Lecture notes: a nanobody against a bacterial thermal regulator protein

The target is the Lineage-specific thermal regulator protein from Bacteria, shown here as a chain that may be only one domain of it: MSDNESLVKNKIKELRKGVLELAVLKIISDSERYGYDIIEVLKDGSLATSEGTIYPLLTRLKNEGLIVYKWEESDKGPPRKYYTISDKGRDLMDELLEEWRKIDSGLRKIIGGR
The binder is a nanobody, a single antibody domain of 120 residues, and its starting sequence is: QVQLQESGGGLVQPGGSLRLSCTASESISSLEGMGWYRQISGKERELVARIFTENNKTDYSDSVKGRFTITRDNTKNTVYLQMNSLKRGDTAVYYCNALVQHGFKVSQIWGQGTQVTVSS

Both chains are numbered sequentially as shown, not by an antibody scheme. Every structure and every verdict on binding below is computed, the verdicts coming from a predicted interface score; nothing here has been measured.

The site on the target has three parts. Its helices supply a mostly greasy patch (Gly35, Tyr36, Ile39, Tyr55, Leu58) edged by Glu51 and Lys62. Its strands supply Tyr69, Trp71, Lys81 and Tyr83. Its loops supply Glu73, Lys76, Gly77, and the prolines Pro78 and Pro79.

The binder meets this surface mainly with its second and third binding loops, CDR2 and CDR3. In CDR3, Phe104 reaches into the helical patch, while Leu99, Val106 and Gln108 lie against the prolines and Gln101 hydrogen-bonds to target Lys81. In CDR2, Phe52 covers Trp71 and Pro79, Arg50 forms a salt bridge with Glu73, and Glu54 forms one with Lys62. Asp59, also in CDR2, sits near Glu73, which carries the same charge. From CDR1, Glu32 pairs with Lys81. Each round tries one or more edits on the incumbent, the best design so far.

The first round makes the edit L99D in CDR3. It is a large predicted loss, and the incumbent stays. Leu99 rests against the target's Pro79; with Asp99 the model no longer gives a binding arrangement it can trust, so no new contacts can be read. A likely reason is that a charged side chain is a poor substitute for a greasy one beside proline.

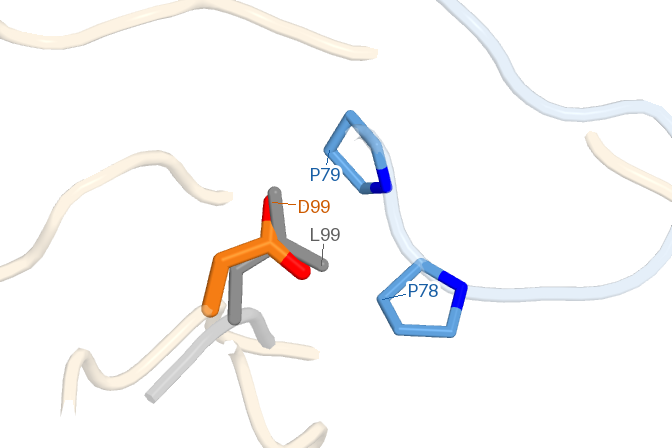
Close-up of L99D, with the old side chain in gray, the new one in orange and the target's Pro78 and Pro79 in blue. Each close-up shows one of several predicted models, with close polar atoms joined by dashes; the text follows the consensus of the predictions, so the two can differ.

The next round turns to the middle of CDR3 with G103Q. This edit comes out ahead in the prediction and is carried forward. Gly103 has no side chain and makes only faint contact with the target's Glu51 and Tyr55. Gln103 lies firmly against both, and the added polar surface probably suits this mixed spot.

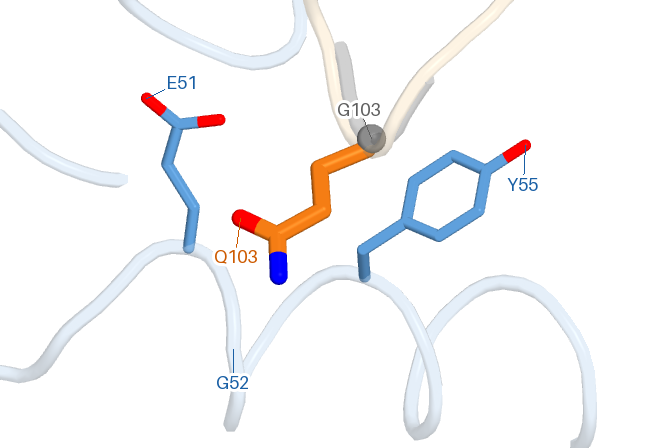
Close-up of G103Q beside the target's Glu51, Gly52 and Tyr55.

With Gln103 in place, the following round edits its neighbor: F104W. The prediction puts it far behind the incumbent, which is kept. Phe104 touches Gly35, Tyr36, Ile39, Glu51, Ile54, Tyr55, Leu58 and Tyr83 of the target, and its backbone hydrogen-bonds to Glu51. Trp104 keeps only Tyr36, Ile39 and Glu51, with a hydrogen bond to Glu51. Contacts made by Phe52, Gln101 and Gln103 also thin out. The larger side chain probably does not fit the patch.

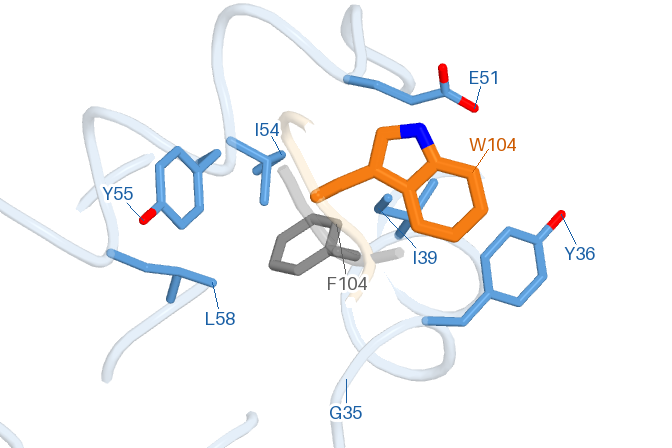
Close-up of F104W against the target's Gly35, Tyr36, Ile39, Glu51, Ile54, Tyr55 and Leu58.

V106F is the edit in the next round, further along CDR3. It is predicted to weaken binding by a large margin, so Val106 remains. Phe106 still touches the target's Trp71 and Pro78 and adds Lys81, yet Phe52 loses Pro79 and the backbone of Phe104 loses its hydrogen bond to Glu51. One inference is that the bulkier ring gains its own contact by disturbing its neighbors.

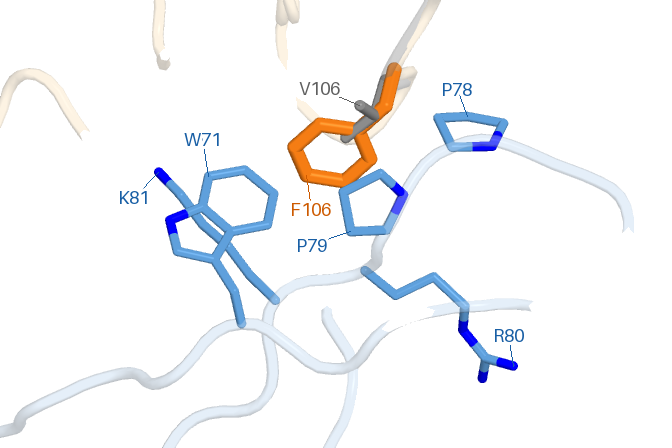
Close-up of V106F near the target's Trp71, Pro78, Pro79, Arg80 and Lys81.

Back at the helical patch, a round tries F104Y. The result is a predicted loss, and Phe104 stays. Tyr104 holds on to the target's Tyr36, Glu51 and Tyr55 but gives up the rest of the patch and the backbone hydrogen bond to Glu51. Tyrosine is phenylalanine plus a hydroxyl, and that added polar group is probably unwelcome among the greasy residues here.

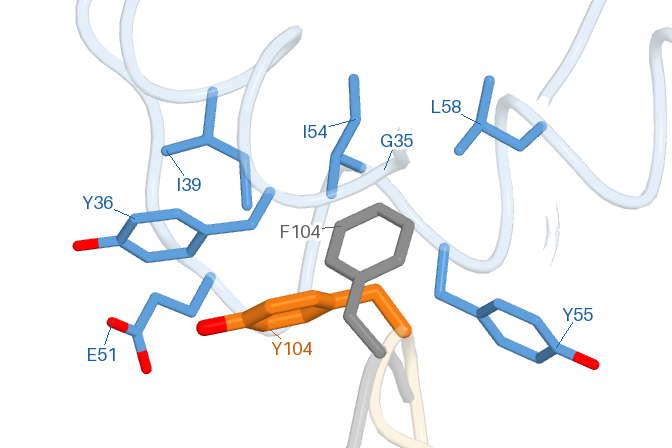
Close-up of F104Y with the target's Gly35, Tyr36, Ile39, Glu51, Ile54, Tyr55 and Leu58.

The next edit is Q108V, at the far end of CDR3. It comes out behind in the prediction, and the incumbent is unchanged. Both Gln108 and Val108 touch the target's Pro78, so the direct contact does not explain the result. Around it, Gln101 gains a hydrogen bond to Tyr55, while Leu47 loses Glu73 and both Arg50 and Phe52 lose Pro79. Why this edit should cause those shifts is unclear.

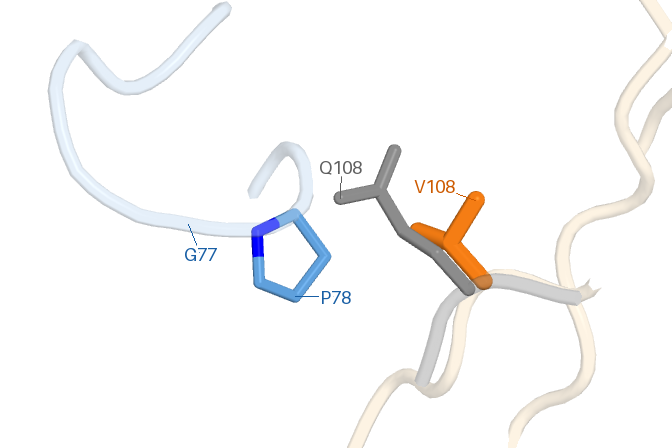
Close-up of Q108V near the target's Gly77 and Pro78.

Three CDR3 edits then arrive together: L99I/Q103Y/V106P. The set is predicted to weaken binding, and none of it is kept. Ile99 still meets the target's Pro79, and Tyr103 keeps Glu51 and Tyr55 while adding Gly52. Pro106 keeps Pro78 but loses Trp71, and Gln101 loses its hydrogen bond to Lys81. The smaller reach of Pro106 may contribute, but the round cannot say which edit does the harm.

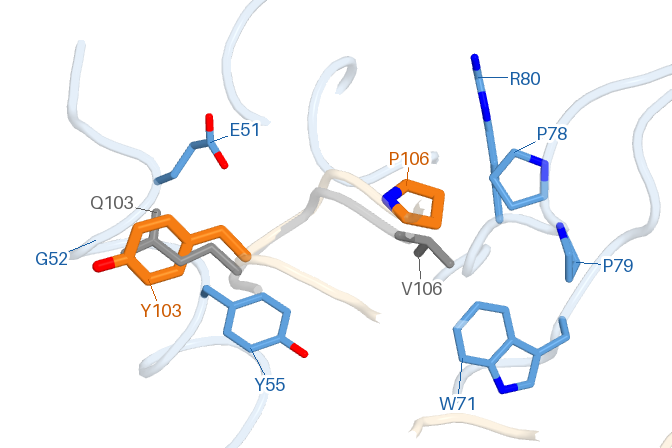
Close-up of Q103Y and V106P, with the target's Glu51, Gly52, Tyr55, Trp71, Pro78, Pro79 and Arg80.

Position 104 comes up again with F104L. This is a predicted gain, and Leu104 joins Gln103 in the incumbent. Leu104 still touches the target's Gly35, Tyr36, Ile39, Glu51, Ile54 and Tyr55, and its backbone keeps the hydrogen bond to Glu51. It gives up Leu58 and Tyr83, and Gln103 loses Tyr55, so a count of contacts would not foretell the gain. Perhaps the smaller, still greasy side chain fits with less crowding.

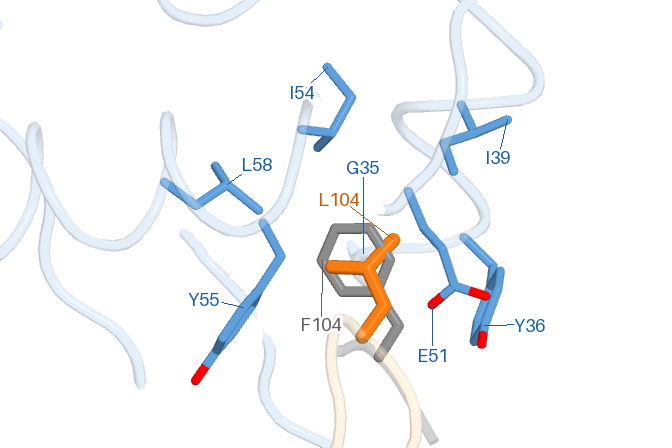
Close-up of F104L in the target's patch of Gly35, Tyr36, Ile39, Glu51, Ile54, Tyr55 and Leu58.

The following round combines two CDR2 edits with one in CDR3: T58K/D59H/V106I. Together they are predicted to strengthen binding, and all three are carried forward. Position 58 has no lasting contact with the target before or after. Asp59 sits near Glu73 of the target, and His59 removes that clash of like charges. Ile106 keeps Val106's contacts with Trp71 and Pro78. Relief of the repulsion is a plausible cause, but the credit cannot be divided among the three.

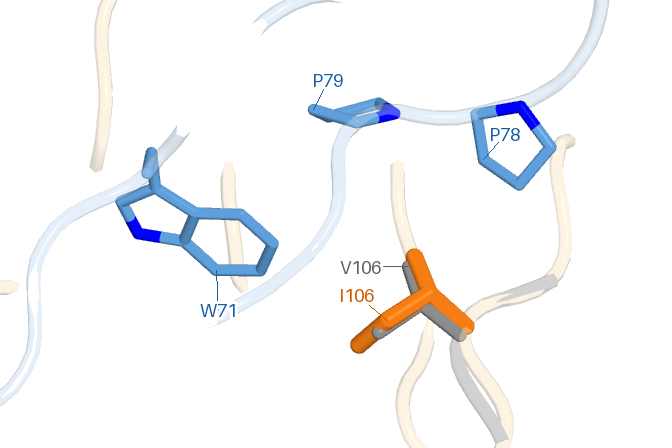
Close-up of V106I beside the target's Trp71, Pro78 and Pro79.

F52E puts a charge into the center of CDR2. It is a predicted loss, and Phe52 stays. Phe52 covers the target's Trp71 and Pro79, whereas Glu52 reaches only Trp71, and Arg50 lets go of Pro79 as well. Tyr37 gains a hydrogen bond to Glu73, and Leu99 and Gln108 pick up new contacts, but these do not make up the difference. A charged side chain is probably a weak partner for this greasy, aromatic surface.

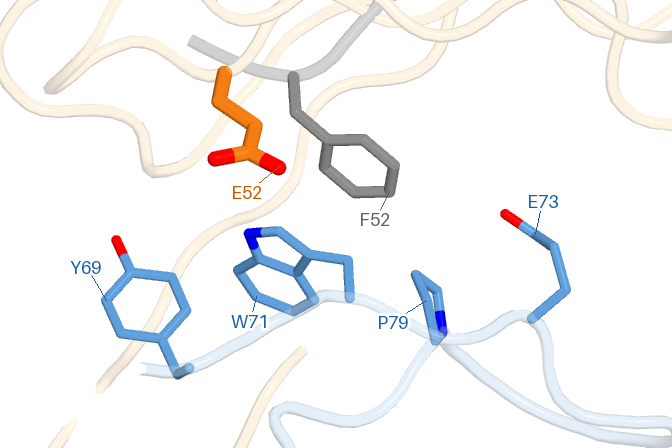
Close-up of F52E near the target's Tyr69, Trp71, Glu73 and Pro79.

Next comes Q101F in CDR3. The prediction places it far behind, and Gln101 is retained. Gln101 touches the target's Tyr55 and Lys81 and hydrogen-bonds to Lys81. Phe101 touches the same two residues but cannot make that hydrogen bond with its side chain, and the backbone of Leu104 loses its own bond to Glu51. The missing polar partner for Lys81 is a likely part of the cost.

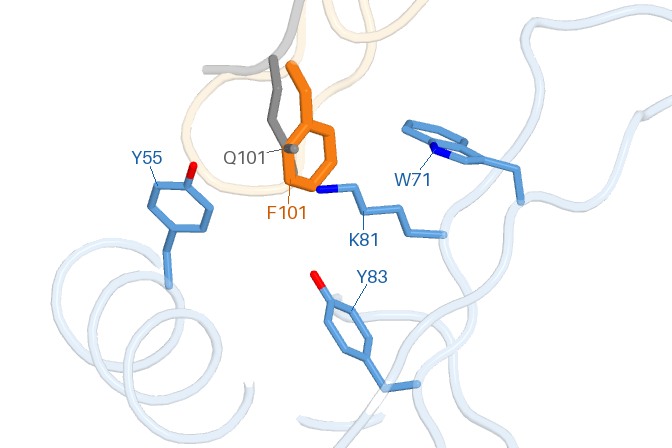
Close-up of Q101F with the target's Tyr55, Trp71, Lys81 and Tyr83.

L99F returns to the first position tested. It is predicted to weaken binding, and Leu99 holds its place. Phe99 keeps the target's Pro79 and adds Trp71, so its own contacts grow. Meanwhile Glu32 in CDR1 loses its salt bridge with Lys81, although Arg50 gains a contact with Glu73. The larger ring may be crowding the area around Trp71, where Glu32 also sits.

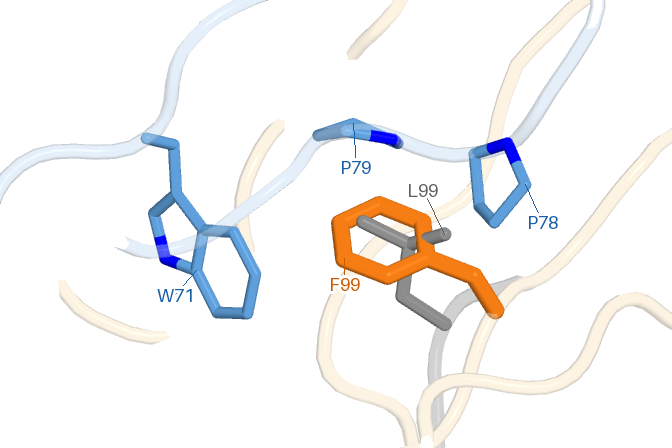
Close-up of L99F against the target's Trp71, Pro78 and Pro79.

Tryptophan is tried once more at position 104, this time replacing leucine: L104W. It is a large predicted loss, and Leu104 remains. Leu104 touches the target's Gly35, Tyr36, Ile39, Glu51 and Tyr55; Trp104 keeps only Glu51, by contact and a hydrogen bond. As before, the side chain is probably too large for the patch.

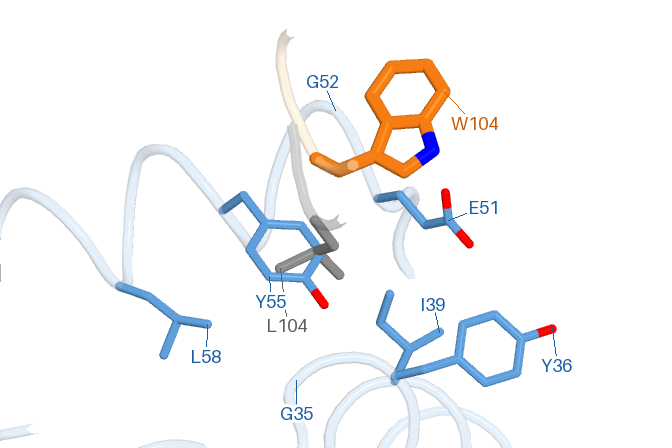
Close-up of L104W near the target's Gly35, Tyr36, Ile39, Glu51, Gly52, Tyr55 and Leu58.

Another round joins three edits: F52Q/Q101E/Q103G. They come out far behind in the prediction, and the incumbent stands. Gln52 loses the target's Pro79. Glu101 gains a salt bridge with Lys81 and a hydrogen bond to Tyr55, which looks favorable on paper. Gly103 gives up the firm contact with Glu51 and Tyr55, along with the side-chain hydrogen bond to the backbone of Gly52. The lost contacts at 52 and 103 may outweigh the new salt bridge, but the edits are not separated.

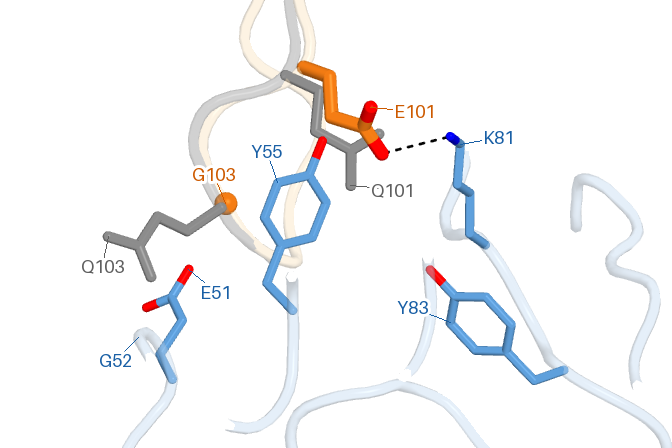
Close-up of Q101E and Q103G with the target's Glu51, Gly52, Tyr55, Lys81 and Tyr83.

A further triple follows: F52I/Q101M/L104M. It is a large predicted loss, and nothing is carried forward. Ile52 loses the target's Pro79, Met101 loses Lys81 entirely, and Met104 keeps Gly35, Glu51 and Tyr55 but not Tyr36, Ile39 or the backbone hydrogen bond. Glu54 also loses its hydrogen bond to Tyr69. Met101 cannot replace glutamine's polar link to Lys81, which may matter, though the blame is shared among three edits.

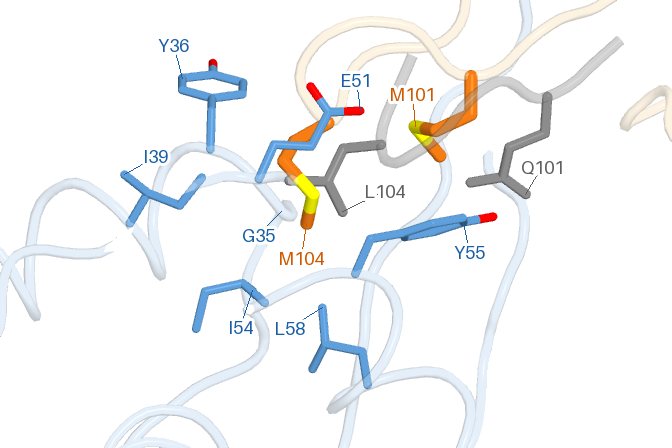
Close-up of L104M and Q101M beside the target's Gly35, Tyr36, Ile39, Glu51, Ile54, Tyr55 and Leu58.

I106W is the next edit, near the end of CDR3. The prediction counts it a large loss, and Ile106 is kept. Trp106 retains the target's Trp71 and Pro78 and adds Pro79, while Arg50, Phe52 and Leu99 all gain contacts too. The contacts therefore do not explain the result; excess bulk is a reasonable guess, in line with phenylalanine's poor showing here.

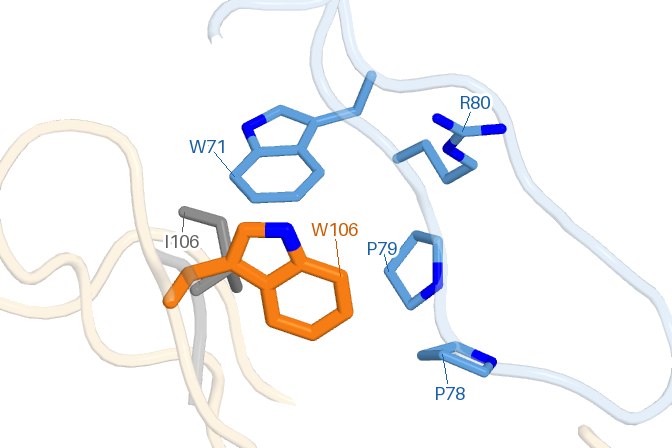
Close-up of I106W near the target's Trp71, Pro78, Pro79 and Arg80.

The rounds end there. The best design carries G103Q, F104L, T58K, D59H and V106I, and the prediction puts it far ahead of the start: QVQLQESGGGLVQPGGSLRLSCTASESISSLEGMGWYRQISGKERELVARIFTENNKKHYSDSVKGRFTITRDNTKNTVYLQMNSLKRGDTAVYYCNALVQHQLKISQIWGQGTQVTVSS

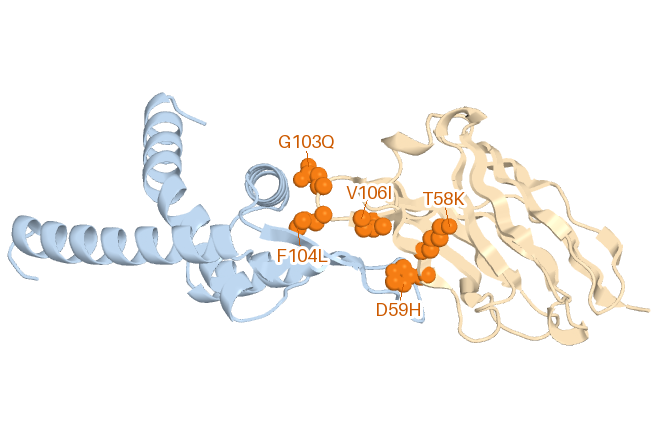
The whole final complex, with the target in pale blue, the binder in pale orange and the side chains that differ from the start as orange spheres.

What does this target want from a binder? At position 104, facing the helical patch, the predictions favor leucine: phenylalanine is workable, tyrosine is worse, and tryptophan falls far behind twice. Methionine appears only in a losing combination. At 106, against Trp71 and Pro78, they favor a mid-sized aliphatic side chain, valine or isoleucine, over large aromatic rings; the choice between those two is not isolated.

At 99, leucine beside Pro79 is preferred to aspartate or phenylalanine, and isoleucine was tried only in a losing group. At 52, phenylalanine covering Trp71 and Pro79 is preferred to glutamate, while glutamine and isoleucine were tried only in losing groups. At 101, glutamine's polar link to Lys81 seems worth keeping, since phenylalanine costs a great deal. At 103, glutamine beats glycine by adding contact with Glu51 and Tyr55. At 108, glutamine is favored over valine, for reasons the contacts leave open.

Charge deserves the same care. The final model keeps Arg50 paired with Glu73, Glu54 with Lys62, and Glu32 with Lys81, though none of these binder residues was itself edited. Near Glu73 it seems sensible to avoid another negative charge, but the evidence at 59 comes from a combined round. The broadest lesson is that added contact is no guarantee: several larger side chains here touch more of the target and are still predicted to bind less well.